# Tuning a nanobody against an ESX-1 secretion-associated protein

This site poses a problem of mixed chemistry. Its helices place acidic, basic and nonpolar side chains close together, so a binder has to cover greasy surface while compensating any polar groups it takes out of water. The target was an ESX-1 secretion-associated protein from Mycobacteriaceae, possibly a single domain of it.

Target sequence: MSADAFLNAMDDLFGAARQHGVSHSDTVRGMTPPPAPANWQSRAAEHLQERTQSLSRTNAAFAAEDDRVRSRVDAVSAAVNQGKTQMTSIKTDYRINRARLASVPNDPEVAARIAQLDRVRMQDGANTVQHTQSNLSAAMR

Starting nanobody: QVQLVESGGALVQPGGSLRLSCAASGFNINIYDVRWYRQAPGKEREWVAGMKKFSGSTSYEDSVKGRFTISRDDARNTVYLQMNSLKPEDTAVYYCNVGDVFDYWGQGTQVTVSS

Structure prediction before any mutation:
């Protein structure tokens, strides 16, 4: 497999960048339960206040979980975009420099330099995939 | 064309600060190791600071540890050297170096630390 084919295969692992989602948590946080009327001292008023506080805590818990999911999606998207940007730079640099070296015929030092370029850029591609996998694992924690 | 251009060198008093910049064009620095070197008059060029590609791990020559900070901004394709607590022995031409398979060098920027 050529270095160009290998780098294309590595690049194909990344796919399109993920989009940021819209958060419901900001909407829910803006909702504040009304206070009980000051002259309400019955057991019904006490029940209403307890239920209102319970609903408020439930809404806050839901909003916090939504924020956690959105944060993970953002971290995953950032990790994939970083890896894709690195792969694009590796492929571009390889193609330009490979062509530059290939323009000098029949020189053993140039052939050795081409082999070095192939190895280093293939290694860069593999390392980019591994680094992205590590960042994805961290984001999924 | 591949080019590195250093800037920010100046005359400063001892204890002062400078920030050097190295703008790259014709290639992307995000996949290269980046380094700063310096050369005082009549001396050999010496390594000052480096940052590895991918991990971003930094390293420094002992005499500048704690005073100098290497960084880079991949979006601006630029390498930086923040130099604090400058001393007369820091007087040199500072060079940006980027590379691993190929070495790219800038023209240098003069830093002079003198009262």
């Amino acid at each position: 497999m050529s270095a160009d084919a290998f780098l294309n295969a590595m690049d194909d692992l990344f796919g399109a960048a993920r989009q940021h989602g819209v958060s419901h948590s900001d909407t829910v946080r803006g909702m504040t339960p009304p206070p009980a009327p000051a002259n309400w001292q019955s057991r019904a008023a006490e029940h209403l206040q307890e239920r209102t506080q319970s609903l408020s805590r439930t809404n806050a818990a839901f909003a916090a979980e939504d924020d956690r999911v959105r944060s993970r999606v953002d971290a995953v998207s950032a990790a994939v975009n970083q890896g894709k940007t690195q792969m694009t730079s590796i492929k571009t640099d390889y193609r330009i420099n490979r062509a530059r070296l290939a323009s000098v015929p029949n020189d053993p030092e140039v052939a050795a330099r081409i082999a070095q370029l192939d190895r280093v850029r293939m290694q860069d591609g593999a390392n980019t995939v591994q680094h992205t996998q590590s960042n994805l694992s961290a984001a999924m924690r | 064309q591949v080019q590195l251009v250093e800037s920010g060198g100046a005359l400063v008093q001892p204890g002062g600060s400078l920030r050097l910049s190295c703008a790259a064009s014709g290639f992307n620095i995000n996949i290269y190791d980046v380094r700063w070197y310096r050369q005082a008059p009549g001396k050999e060029r010496e390594w000052v600071a480096g940052m590895k590609k991918f991990s971003g791990s930094t390293s420094y020559e002992d005499s500048v540890k704690g005073r100098f900070t290497i960084s880079r901004d991949d979006a601006r394709n630029t390498v930086y050297l923040q130099m604090n607590s400058l001393k007369p022995e820091d007087t040199a031409v500072y060079y940006c170096n980027v590379g691993d398979v190929f070495d790219y060098w800038g023209q240098g920027t003069q830093v002079t630390v003198s009262s």

All structures and binding effects here were computed, and none was measured in an experiment. Numbering runs sequentially along each chain, without an antibody scheme. Each design was made from, and compared with, the baseline, meaning the best design up to that point.

## 1. Y32F in CDR1

Y32F was predicted to be helpful and entered the baseline. The tyrosine had hydrogen-bonded to target D93 and R121 and rested against D93. Phenylalanine, lacking the hydroxyl, lay against R121 instead. Binder F54 and F102 also gained contacts with target H131 and R100, respectively, while binder V101 left target V120. The hydroxyl's bonds may not have repaid the cost of removing it from water.

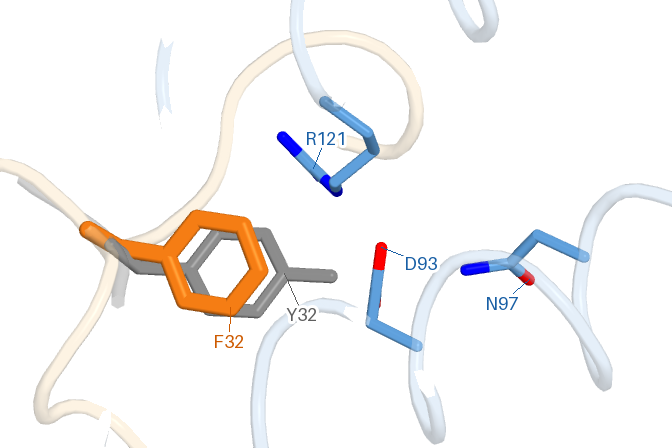
Y32F is shown with the old side chain in gray, the new one in orange, and target D93, N97 and R121 in blue. Throughout, dashed lines are the polar contacts of just the one model drawn; only those that persist from model to model count as bonds in the text.

## 2. D100Q in CDR3

The calculation strongly disfavored D100Q, so it was dropped. Aspartate had formed a salt bridge with target R121, despite sitting near the similarly charged D124. Neutral glutamine only grazed target Q116 and V120, and binder F32 lost its contact with R121. The salt bridge was probably worth much more than any relief from repulsion.

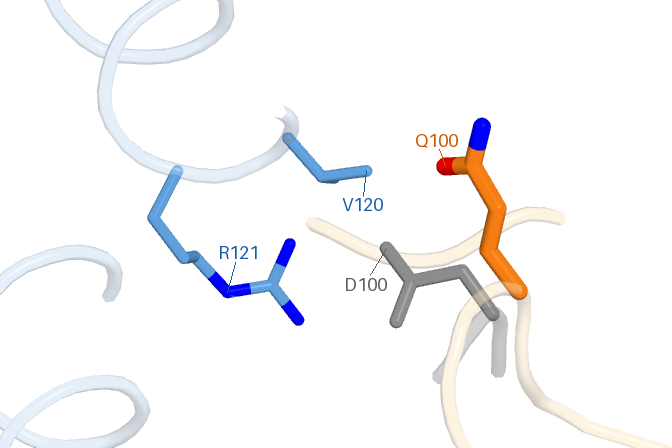
D100Q is shown beside target V120 and R121.

## 3. N30V in CDR1

N30V was inferior by the score and was not kept. Asparagine had hydrogen-bonded to target S89, whereas valine, with no polar side-chain atoms, merely brushed target Q86. New packing elsewhere, including binder N28 against S89, apparently could not make up the difference.

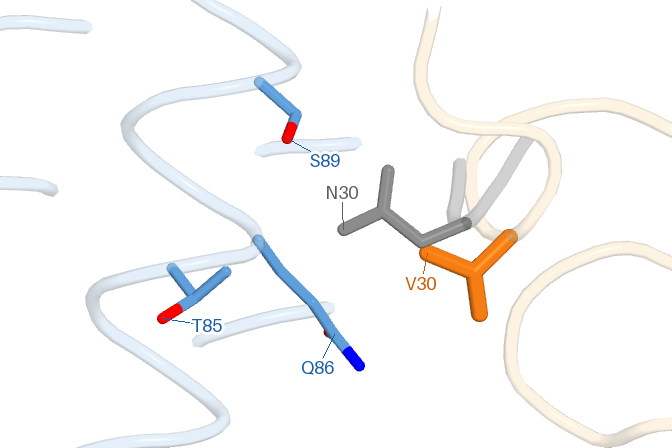
N30V appears with target T85, Q86 and S89.

## 4. V101A in CDR3

V101A was expected to hurt badly, and valine stayed. It had nestled against target Q116 and L117 and made a backbone hydrogen bond to R113. Alanine hardly reached R113 and Q116, and that bond disappeared. This suggests that the branched side chain both covered the helix and helped position the loop.

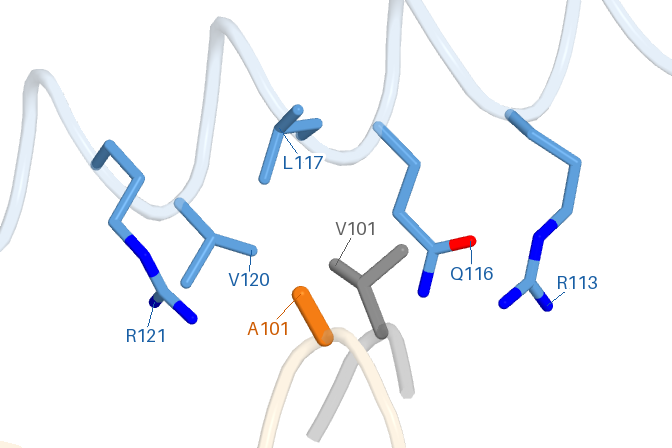
V101A is drawn among target R113, Q116, L117, V120 and R121.

## 5. N30H in CDR1

Predicted to be harmful, N30H was set aside. Histidine preserved the hydrogen bond to target S89. Elsewhere, binder V101 gained packing against target R113 and V120, while binder F102 lost target R100. These contacts do not clearly explain the result, but bonding to S89 was evidently not enough.

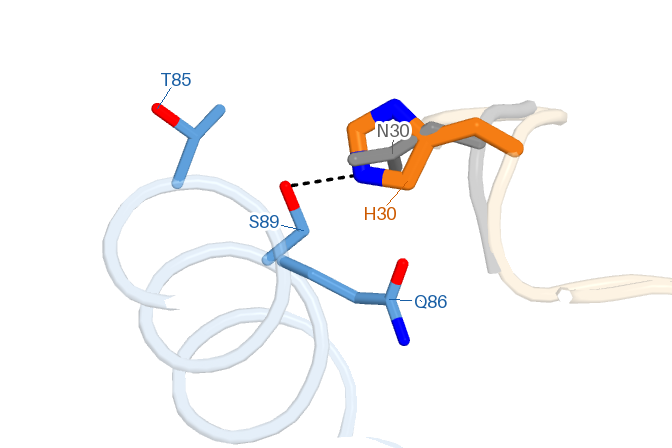
N30H is pictured near target T85, Q86 and S89.

## 6. F54N in CDR2

F54N was disfavored by the calculation, leaving the baseline unchanged. The phenyl ring had spanned target Q86, D124, N127 and H131, and asparagine retained only H131. A small polar group probably covered this surface too poorly, even though binder Y104 gained a hydrogen bond to target N97.

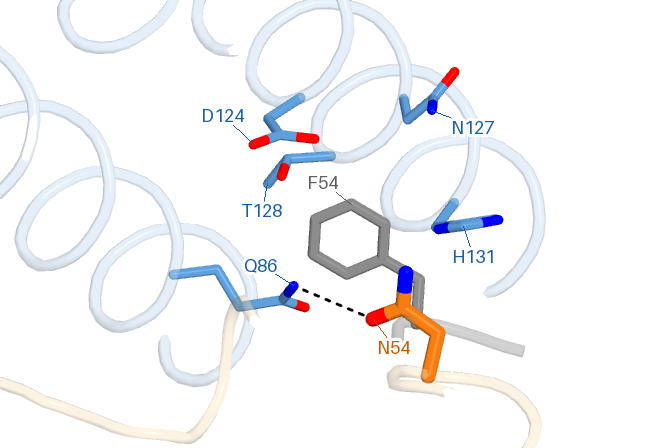
F54N is shown with target Q86, D124, N127, T128 and H131.

## 7. V101T in CDR3

The V101T design was inferior by the score and went no further. Threonine kept the backbone bond to target R113 and the contact with L117, but lost Q116. It resembles valine in shape, with a hydroxyl replacing a methyl, so added polarity was the likely cost.

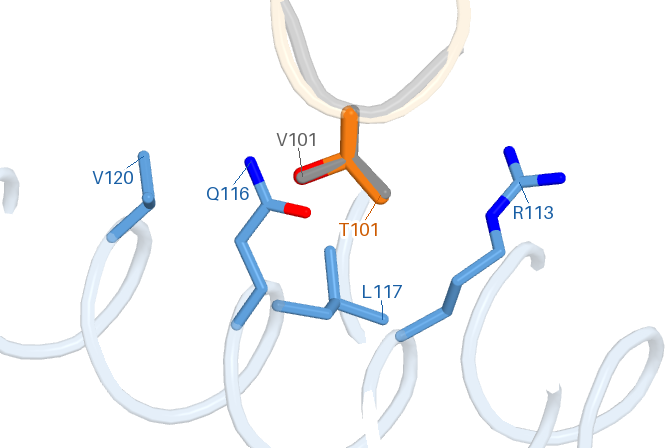
V101T appears beside target R113, Q116, L117 and V120.

## 8. V101I in CDR3

V101I was predicted to be harmless but offered no clear gain, so the baseline kept valine. Isoleucine preserved the contacts with target R113, Q116 and L117 and added V120, while binder F54 lost target H131. There seemed to be room for another carbon here, without a net reward.

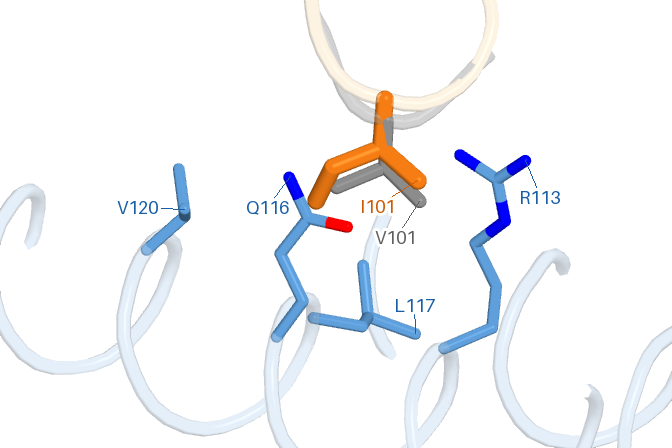
V101I is drawn with target R113, Q116, L117 and V120.

## 9. F54L in CDR2

The calculation favored F54L, which joined Y32F in the baseline. Leucine still lay against target Q86, N127 and H131 but no longer against D124. Binder N30 gained a backbone hydrogen bond to Q86, and binder V101 added packing against target R113 and V120. Binder K53 was also no longer close to the positive charge of target R121, although binder F102 lost target R100. A smaller hydrophobic side chain may have let the loops settle more comfortably.

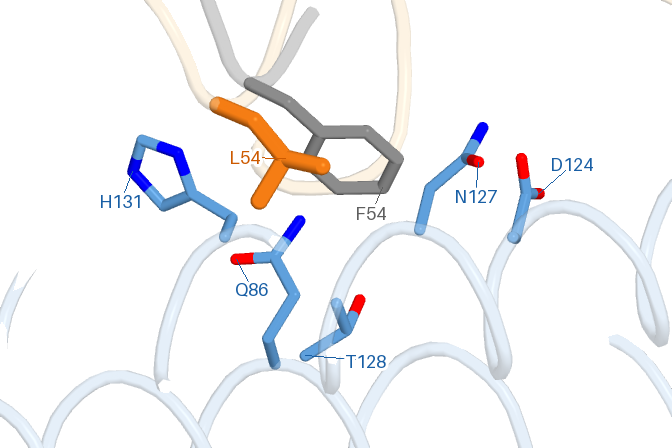
F54L is pictured among target Q86, D124, N127, T128 and H131.

## 10. K53R in CDR2

K53R was predicted to be very harmful and was discarded. Both lysine and arginine formed a salt bridge with target D124, and binder I31 even gained contact with target R121. The contacts leave this large penalty unexplained, a reminder that preserving charge does not make a mutation safe.

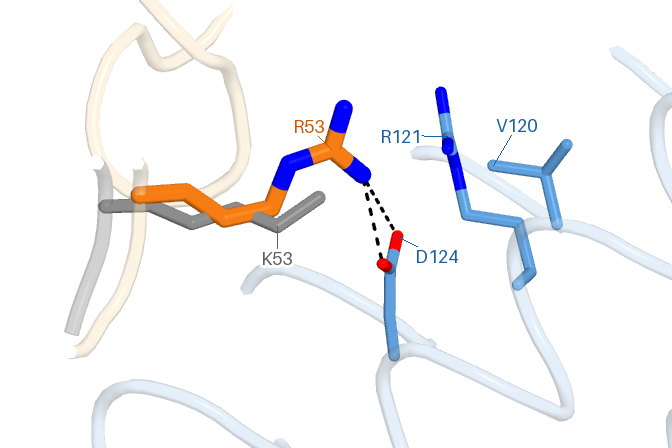
K53R is shown near target V120, R121 and D124.

## 11. F102Y in CDR3

By the score, F102Y was about level with the baseline, and it was not adopted. Phenylalanine had leaned on target N97 and L101. Tyrosine kept the N97 packing, lost L101, and hydrogen-bonded to target D93, N97 and R121. Those bonds may have only just offset the lost packing and the cost of burying a hydroxyl.

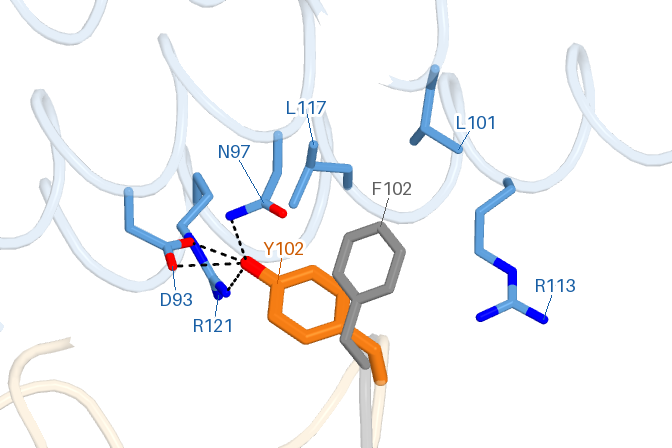
F102Y appears with target residues including D93, N97, L101 and R121.

## 12. F102P in CDR3

F102P was expected to hurt, so phenylalanine remained. Proline lost target L101 and scarcely met N97. Next door, binder V101 lost its backbone bond to target R113 and its packing against R113 and V120. Proline's constrained backbone plausibly distorted the loop, compounding the loss of the aromatic ring.

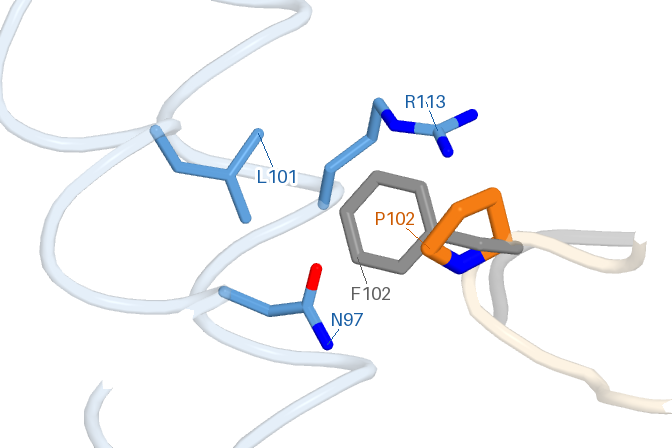
F102P is drawn beside target N97, L101 and R113.

## 13. L54Y in CDR2

L54Y was disfavored by the calculation, and leucine was retained. Of leucine's target partners, Q86, N127 and H131, tyrosine held only Q86. Binder N30 also lost its backbone bond to Q86. The longer, hydroxyl-tipped ring probably fitted this surface less well.

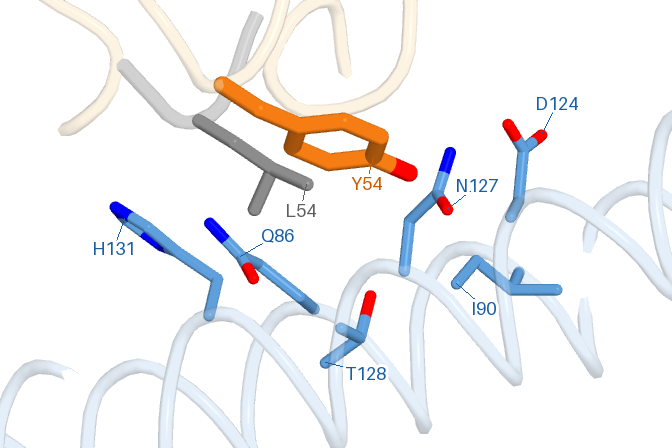
L54Y is shown with target residues including Q86, N127 and H131.

## 14. F32W in CDR1

F32W was far inferior by the score and was rejected. Phenylalanine had rested against target R121, but tryptophan made only glancing contact with D93, N97 and R121. Binder N30 lost its hydrogen bonds to target Q86 and S89, suggesting that the bulkier ring displaced CDR1.

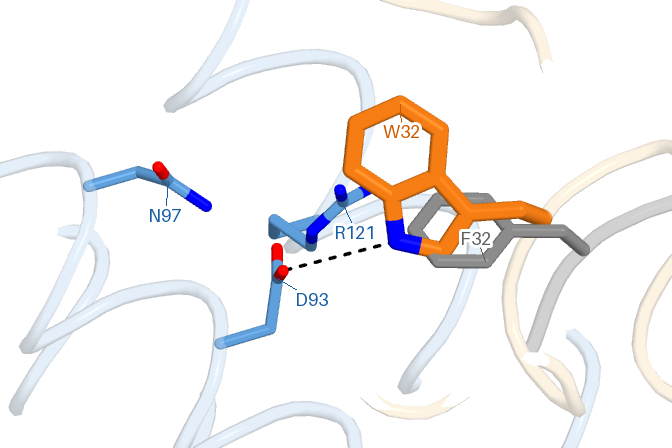
F32W is pictured near target D93, N97 and R121.

## 15. D100N in CDR3

D100N was predicted to be severely harmful, and aspartate stayed. The model could not place this design reliably on the target, so its contacts cannot be interpreted. Asparagine is close to aspartate in size but uncharged, which points, as with glutamine, to a need for the salt bridge with target R121.

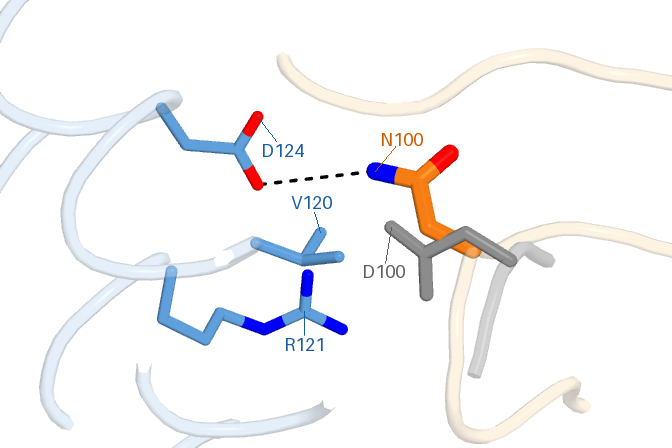
D100N appears with target V120, R121 and D124.

## The best design and what the target wants

The best design combined Y32F and F54L. It was far superior to the starting nanobody by the score, and its interface was predicted with confidence.

Final sequence: QVQLVESGGALVQPGGSLRLSCAASGFNINIFDVRWYRQAPGKEREWVAGMKKLSGSTSYEDSVKGRFTISRDDARNTVYLQMNSLKPEDTAVYYCNVGDVFDYWGQGTQVTVSS

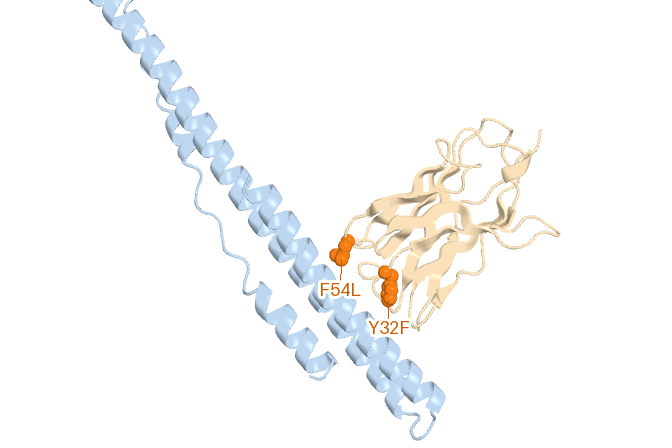
The whole final complex is shown with the target in pale blue, the binder in pale orange, and the Y32F and F54L side chains as orange spheres.

The predictions favored a few specific polar contacts surrounded by well-sized hydrophobic side chains. On the polar side, they preferred binder D100 opposite target R121, binder K53 opposite target D124, and binder N30 bonding to target Q86 and S89.

For packing, they favored phenylalanine at binder position 32 against target R121, and leucine at 54 across target Q86, N127 and H131. Position 101 suited valine or isoleucine along target Q116, L117 and V120, with a backbone bond to R113. Position 102 accepted phenylalanine or tyrosine beside target N97. Binder I31 covered target S89, I90 and D93, but was never varied.

The largest predicted penalties came from neutralizing D100, swapping K53 for arginine, shrinking V101 to alanine and enlarging F32 to tryptophan. The calculations also argued against valine or histidine at 30, asparagine or tyrosine at 54, threonine at 101 and proline at 102. Extra hydrogen bonds alone did not ensure better predicted binding.